# Tuning a nanobody against an S9 family peptidase

The starting design is a 121-residue nanobody set against an S9 family peptidase from Phytoactinopolyspora, or possibly just one domain of it. Nothing here has been assayed: every structure and every effect on binding is a model's prediction.

Target: MPVLPPGLFRRWVHMQEEDTEDIRVYRPAEYPLPPARSRDGIEFRPDGTFVRWALGPVDAPVASDEQTWSGDSEDTLRLLGPDGGTDAVLRIADLTDDVLRLRPIQG

Starting nanobody: QVQLQESGGGLVQPGGSLRLSCAASGRTFNIHSMSWFRQAPGKEREFVATAHVNDGQTFYADSVQGRFTVSRDNAKNTVYLQMNSLKPEDTAVYYCAILQLIRGRGYYEYWGQGTQVTVSS

Modelled complex:
């Protein structure tokens, strides 16, 4: 049975400077990031929760939006929406100790 | 509502084994995942292991990978944690948790009262 990589389960900060048209780039929260007034973050938790963080000027979480996620395969995630349906599908384009690259997929 | 009851904790020597159980009762439909967390005195609660209901996936914290096994009995709404090769750093209160999907994008999170595991010589 395909299993999602365990390195996924950590807090990720959006490094929007590195985004392409169809790839969102995230770095670990511990990664040395250029100074910014605010950055978005995401976290996939092993228990199936998904958290979106907003990081304020002092790098503290400001607000969060929570939902659930499910794995479709070893490289594909679904964010769950109404009645357990699909809000979004994300492909893991790259995952290392230093980077998570996600490709949103059109339904 | 959902009620969770953990059992199987106790005192064990290093290298020993324990099997924890968590039985869910009440309105137990649309469960997304059944999970184990633990909290040692003076420390934050940490994730241990989880079993996802529909896709069958299991995940483990790095500190327990290869030593602990999570399994489910869906007919009894029960999740188990088999803990082998126990170490003193596994000493903690172990909590069972369930995510239940609700209408919309939401979920309810339910927690048990916890069961003590003590690993000492």
């Amino acid at each position: 049975m395909p299993v999602l990589p365990p390195g996924l389960f950590r807090r990720w900060v959006h490094m929007q400077e590195e985004d392409t048209e169809d790839i969102r780039v995230y770095r670990p929260a511990e990664y040395p990031l250029p100074p910014a007034r605010s950055r978005d973050g995401i976290e996939f938790r092993p228990d199936g929760t998904f958290v979106r963080w907003a990081l304020g000027p002092v790098d503290a979480p400001v607000a969060s939006d929570e939902q659930t996620w499910s794995g479709d395969s070893e490289d594909t995630l679904r964010l769950l929406g109404p009645d357990g349906g699909t809000d979004a599908v994300l492909r893991i384009a790259d995952l290392t100790d230093d980077v998570l690259r996600l490709r949103p997929i059109q339904g | 509502q959902v009620q969770l009851q953990e059992s199987g904790g106790g005192l064990v020597q290093p290298g020993g084994s324990l099997r924890l159980s968590c039985a869910a009762s009440g309105r137990t439909f649309n469960i997304h995942s059944m999970s184990w967390f633990r909290q040692a005195p003076g420390k934050e609660r940490e994730f241990v292991a989880t079993a996802h209901v529909n896709d069958g996936q299991t995940f483990y914290a790095d500190s327990v990978q290869g030593r602990f096994t999570v399994s489910r009995d869906n007919a009894k709404n029960t999740v188990y944690l088999q803990m082998n090769s126990l170490k003193p750093e596994d000493t903690a209160v172990y909590y069972c948790a369930i995510l239940q999907l609700i209408r919309g994008r939401g979920y309810y999170e339910y927690w048990g009262q916890g069961t003590q595991v003590t690993v000492s010589s």

Numbering runs sequentially along each chain, without an antibody scheme. The nanobody's CDR1 and CDR2 sit over target Pro46, Asp47, Gly48 and Trp69, with framework Phe37 and Phe47 alongside. CDR3 lies across target Thr49 and the stretch from Asp65 to Thr68. Each trial mutates the parent, meaning the best design so far, and is compared with it. Mutations are always in the nanobody.

1. On this prediction, Arg105→Leu would make binding far weaker. In the parent, this CDR3 arginine forms salt bridges with target Asp65 and Asp87 and a hydrogen bond with Gln67. Leucine can do neither, and the mutant has no reliable placement on the target. A greasy side chain probably suits this acidic patch poorly.

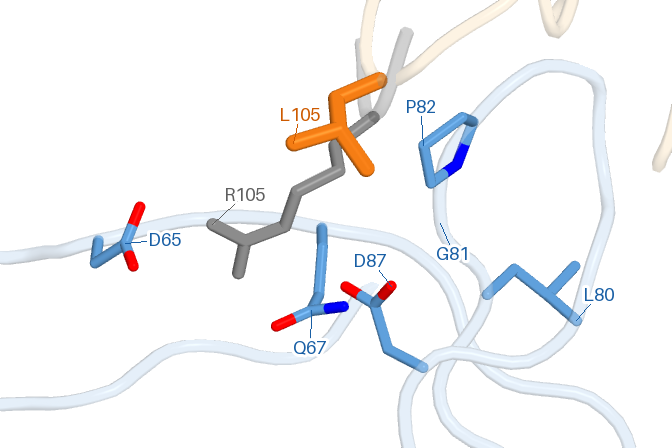
Arg105→Leu on the parent's pose near target Asp65, Gln67 and Asp87, with the old side chain gray, the new one orange and the target's residues blue. In every panel, a dashed line is a polar contact in that particular model; the description keeps to bonds found in a majority of the models.

2. The mutant Gln57→Leu/Arg105→Ser/Glu109→Arg is predicted to be affinity-enhancing, and it becomes the parent. In CDR2, Gln57 only grazed the target, whereas leucine packs against its hydrophobic Pro2, Leu4 and Trp69. Nearby, nanobody Asp55 gains packing on target Gly71. In CDR3, Glu109 sat close to the like-charged target Asp47, and arginine turns that into a salt bridge. Ser105 makes no lasting contact, so the old salt bridges are dispensable in this combination. No one mutation can be given the credit.

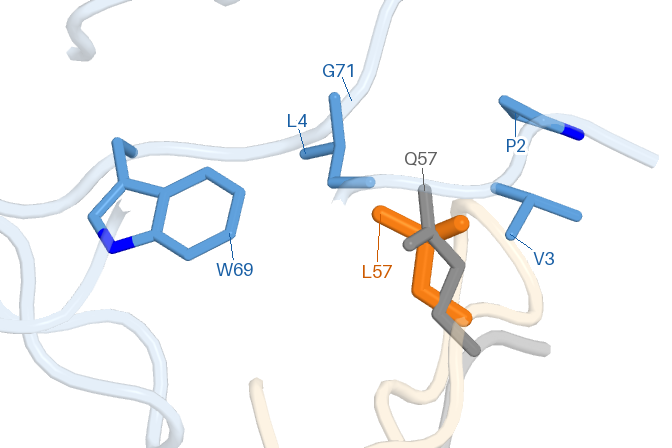
Gln57→Leu with target Pro2, Val3, Leu4, Trp69 and Gly71.

3. With Phe59→Met, the complex is expected to form far less readily. Phe59, in CDR2, rests on a hydrophobic patch made of target Leu4, Phe9, Pro46 and Trp69. Methionine is also hydrophobic, yet the mutant finds no dependable pose. Its flexible, unbranched chain may fill the patch less firmly.

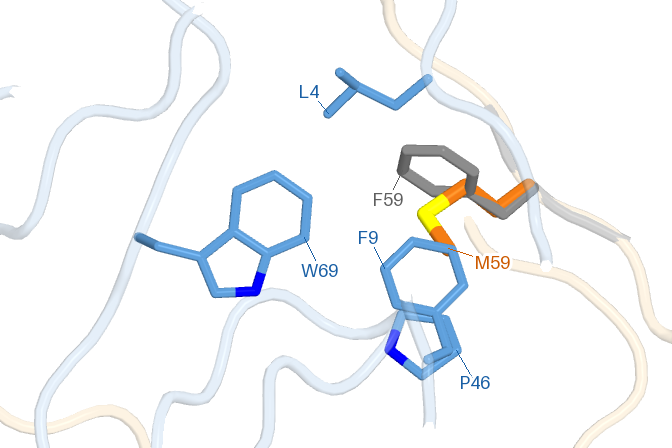
Phe59→Met on the parent's pose, with target Leu4, Phe9, Pro46 and Trp69.

4. Given Ser35→Ile/His52→Phe/Leu101→Asp, the model expects greatly diminished binding. Ser35 only brushes target Asp47, His52 hydrogen-bonds to the backbone of Pro46 and packs on Trp69, and Leu101 leans on Thr68. Phenylalanine cannot make that hydrogen bond, and aspartate brings negative charge to an acidic target. Either could matter, but the mutant's placement is too uncertain to assign blame.

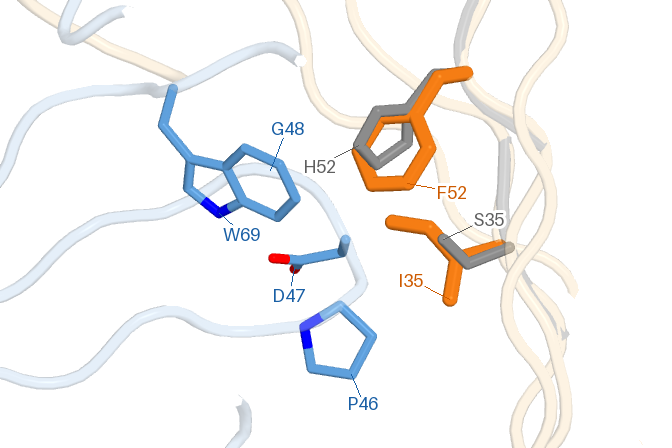
His52→Phe and Ser35→Ile on the parent's pose, with target Pro46, Asp47, Gly48 and Trp69.

5. Ser33→Tyr would, on this prediction, weaken binding sharply. The small CDR1 serine hydrogen-bonds to the backbone of target Asp47. With tyrosine the model cannot settle on a complex, probably because the ring is too bulky for so close an approach.

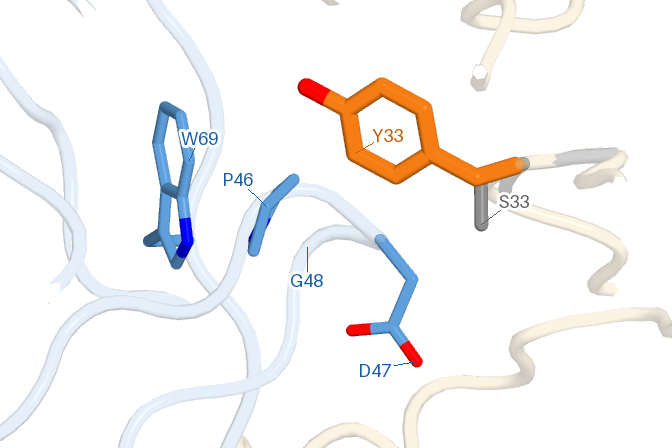
Ser33→Tyr on the parent's pose, with target Pro46, Asp47, Gly48 and Trp69.

6. The model classes Asp55→Trp/Gly104→Arg/Arg109→Ile as strongly affinity-reducing. In the parent, Asp55 lies against target Ser70 and Gly71 and hydrogen-bonds to the Gly71 backbone, Gly104 skims Pro82, and Arg109 pairs with Asp47. The mutant has no trustworthy pose. Isoleucine forfeits the salt bridge and the other two mutations add much bulk, but their effects cannot be separated.

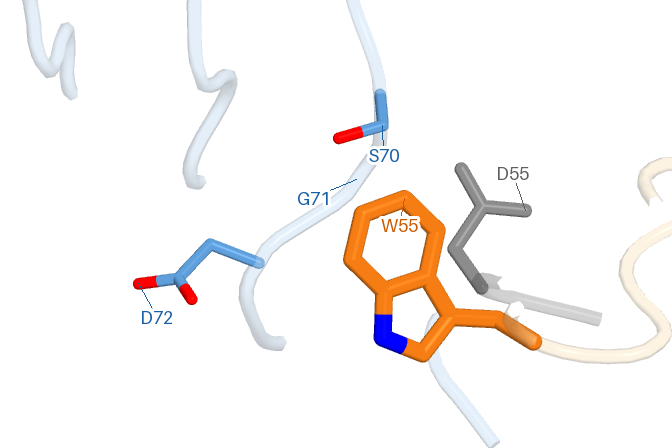
Asp55→Trp on the parent's pose, with target Ser70, Gly71 and Asp72.

7. If the nanobody takes Asn30→Gly, its complex is predicted to form much less readily. Asn30 has no stable contact with the target, so contacts do not explain why the mutant cannot be placed reliably. Glycine may loosen CDR1, which carries the contacting His32 and Ser33.

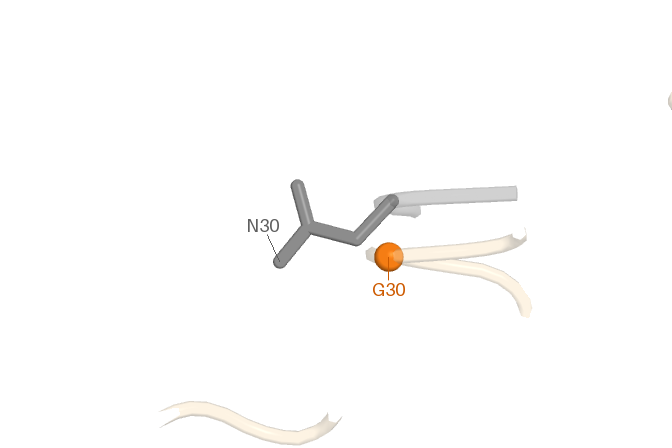
Asn30→Gly, with no target residue near enough to draw.

8. With Gly104→Val, the model expects binding to be much diminished. This CDR3 glycine hardly meets target Pro82, yet valine leaves the complex without a convincing pose. The loop may need a backbone shape that glycine adopts easily and a branched residue resists.

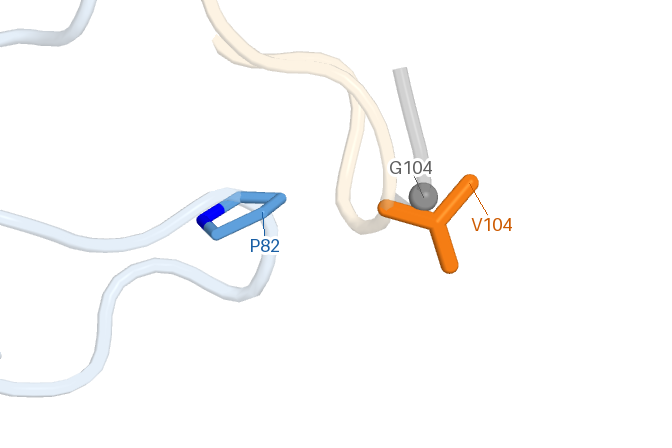
Gly104→Val on the parent's pose, beside target Pro82.

9. On this prediction, Arg103→Gly makes binding far weaker. Arg103 also has only a glancing contact with target Pro82, too little to explain the loss of a reliable pose. A second glycine in a row might make CDR3 too floppy, or the positive charge may help near an acidic surface.

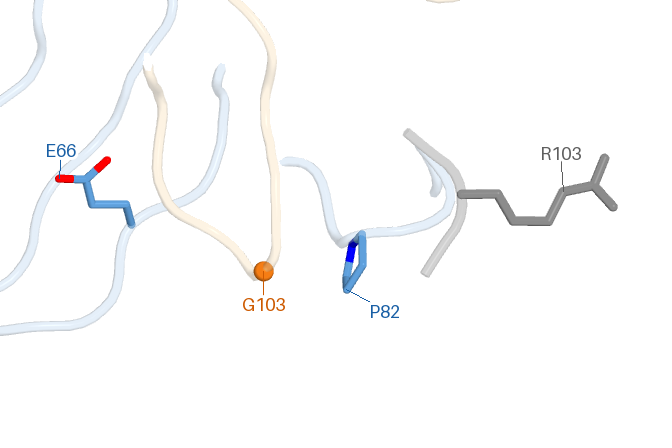
Arg103→Gly on the parent's pose, with target Glu66 and Pro82.

10. His52→Tyr/Leu99→Ser/Leu101→His is modelled as a strongly affinity-reducing mutant. It enlarges the ring that meets target Pro46 and Trp69, and it puts polar residues in place of the CDR3 leucines that pack on Gly48, Thr49 and Thr68. No clear pose emerges. Crowding and lost packing are both plausible causes.

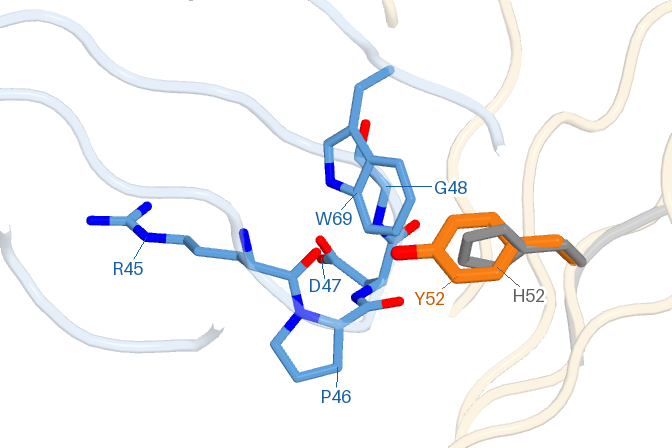
His52→Tyr on the parent's pose, with target Arg45, Pro46, Asp47, Gly48 and Trp69.

11. After Leu99→Tyr, the complex should form far less readily, according to the model. Leu99 lies against the target strand at Gly48 and Thr49, and the mutant has no secure placement. A long, rigid ring probably does not fit where leucine does.

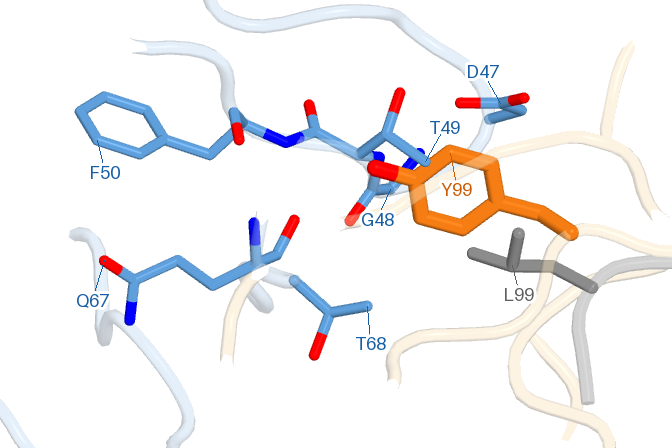
Leu99→Tyr on the parent's pose, with target Asp47, Gly48, Thr49 and Thr68.

12. Given His32→Asn, the model expects diminished binding. His32 packs on target Gly48 and hydrogen-bonds to the backbone of Trp69. Asparagine only grazes Asp47 and Gly48, and nanobody Leu101 also loses its packing on Thr68. The shorter side chain seems unable to match histidine's reach.

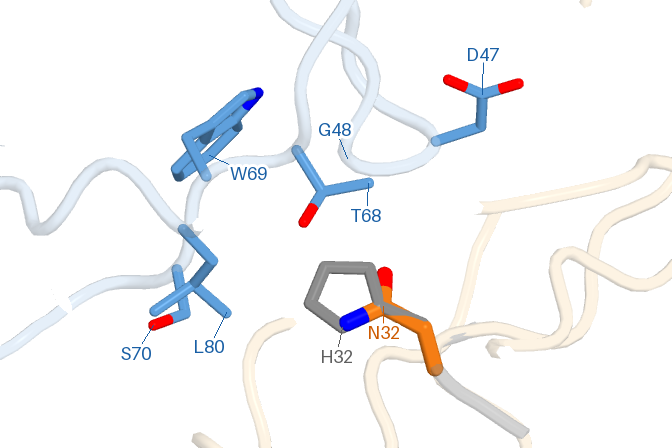
His32→Asn with target Asp47, Gly48, Thr68 and Trp69.

13. Gly104→Pro is predicted to make binding much weaker. As with valine, a residue that merely skims target Pro82 is replaced and the pose becomes unreliable. Proline tightly restricts the backbone, which fits the idea that CDR3 needs glycine's freedom here.

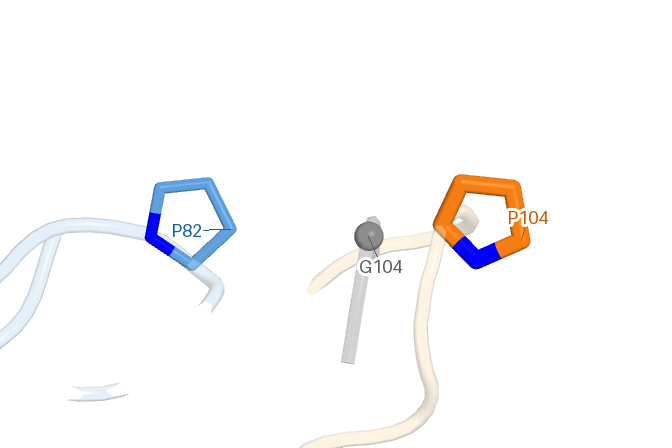
Gly104→Pro beside target Pro82.

14. The model rates Tyr108→Lys as affinity-enhancing, and lysine is carried forward in the new parent. Neither side chain has a steady hold on the target, so contacts do not account for the gain. Added positive charge near an acidic target is one possibility, and a change in CDR3's shape is another.

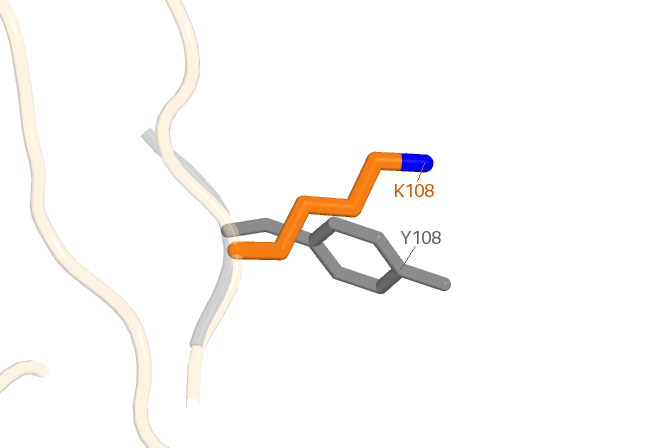
Tyr108→Lys, with no target residue near enough to draw.

15. With His52→Leu/Leu99→Thr/Arg103→Lys, the complex is expected to form far less readily. Leucine cannot make His52's hydrogen bond to the target Pro46 backbone, and threonine offers less surface to Gly48 and Thr49. Lysine keeps the charge of Arg103, which brushes Pro82 and Asp83. The mutant has no dependable pose to show which change matters.

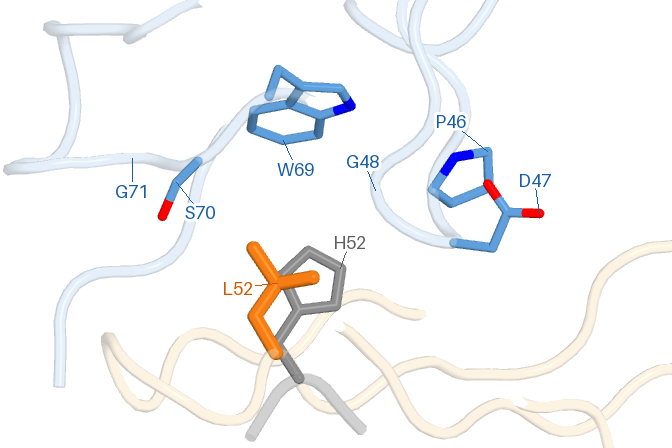
His52→Leu with target Pro46, Asp47, Gly48 and Trp69.

16. Given Arg103→Lys alone, the model expects essentially unaltered binding, and the parent keeps arginine. Lysine brushes target Pro82 and Asp83 just as arginine does. A long, positive side chain seems sufficient here, which points to position 52, position 99 or both as the trouble in trial 15.

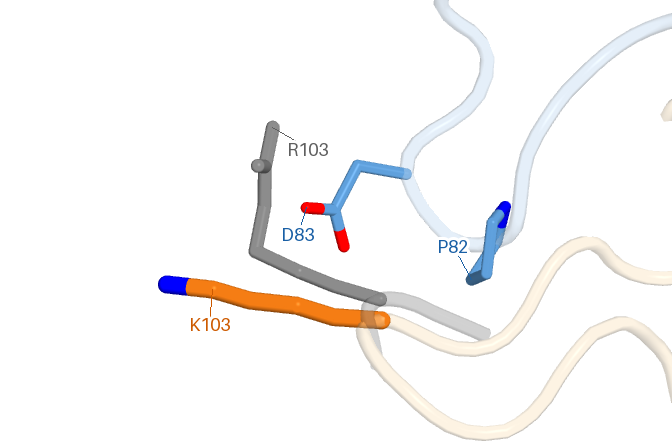
Arg103→Lys with target Pro82 and Asp83.

17. On this prediction, Phe29→Asp makes binding stronger, and the mutant becomes the parent. Neither residue holds a contact with the target, but the interface shifts. Nanobody His32 trades packing on target Gly48 for Ser70, Leu101 moves from Thr68 to Asp83, Tyr107 gains Leu80, and Leu99 lets go of Thr49. The effect is probably indirect, through the shape of CDR1. Since it adds negative charge, a simple preference for positive binders cannot explain it.

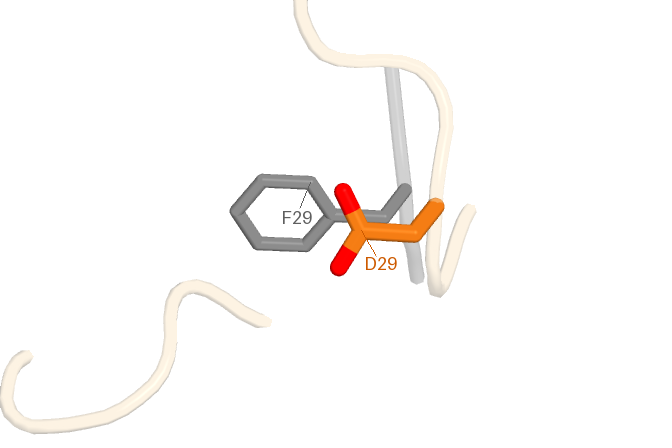
Phe29→Asp, with no target residue near enough to draw.

18. Phe59→Ile is predicted to be about affinity-neutral, and phenylalanine stays. Isoleucine gives up target Leu4 but still packs on Phe9, Pro46 and Trp69. An aromatic ring is evidently not required. Branched isoleucine may hold its shape better than the methionine of trial 3, though the parent has changed since then.

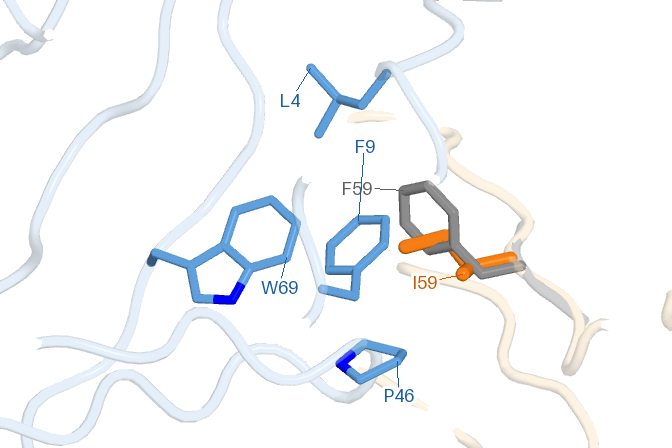
Phe59→Ile with target Leu4, Phe9, Pro46 and Trp69.

19. If the nanobody takes His52→Trp/Phe59→Met/Arg109→His, the model expects the complex to form much less readily. Trp52 keeps the hydrogen bond to the target Pro46 backbone and spreads from Trp69 onto Gly48 and Ser70. Met59 loses Leu4 and Trp69. His109 packs on Thr49 and hydrogen-bonds to it and Asp47, but the salt bridge is gone. Nanobody Asp55 also releases Gly71, and Leu57 leaves Trp69. The larger ring may push CDR2 away, although methionine already fared badly on its own.

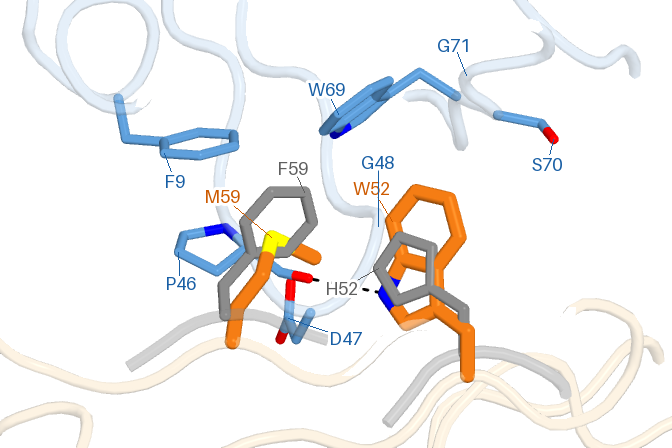
His52→Trp and Phe59→Met with target Phe9, Pro46, Gly48, Trp69 and Ser70.

The best design is the one from trial 17, carrying Phe29→Asp/Gln57→Leu/Arg105→Ser/Tyr108→Lys/Glu109→Arg. It is predicted to bind far better than the start, with a confidently modelled interface.

Final nanobody: QVQLQESGGGLVQPGGSLRLSCAASGRTDNIHSMSWFRQAPGKEREFVATAHVNDGLTFYADSVQGRFTVSRDNAKNTVYLQMNSLKPEDTAVYYCAILQLIRGSGYKRYWGQGTQVTVSS

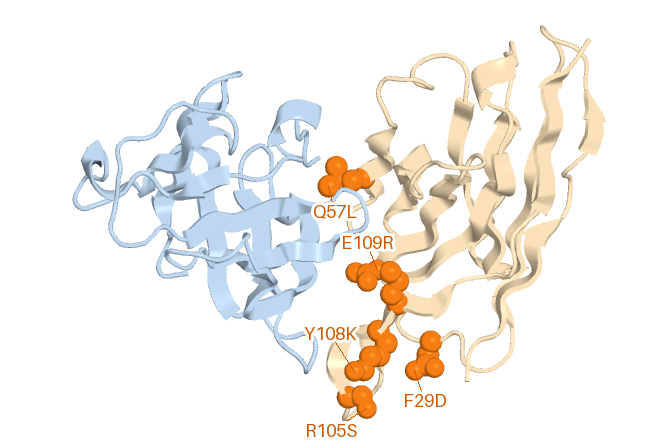
The final complex, with the target pale blue, the nanobody pale orange and the side chains that differ from the start as orange spheres.

For this target, the predictions favor hydrophobic cover over its Pro2, Leu4, Phe9, Pro46 and Trp69, supplied by nanobody Leu57 and by phenylalanine or isoleucine at 59. They also favor compact polar side chains that hydrogen-bond to its backbone: His32 to Trp69, Ser33 to Asp47, His52 to Pro46 and Asp55 to Gly71. Every replacement of His52 fared badly, though none was tried alone.

In CDR3, the favored design pairs Arg109 with target Asp47, while Leu99 packs on Gly48, Leu101 on Asp83, and Tyr107 on Thr68, Leu80 and Gly84. Away from the main contacts, the predictions prefer Asp29, Asn30, arginine or lysine at 103, Gly104 and Lys108. They argue against tyrosine at 33 or 99, asparagine at 32, methionine at 59, glycine at 30 or 103, valine or proline at 104, and leucine at 105.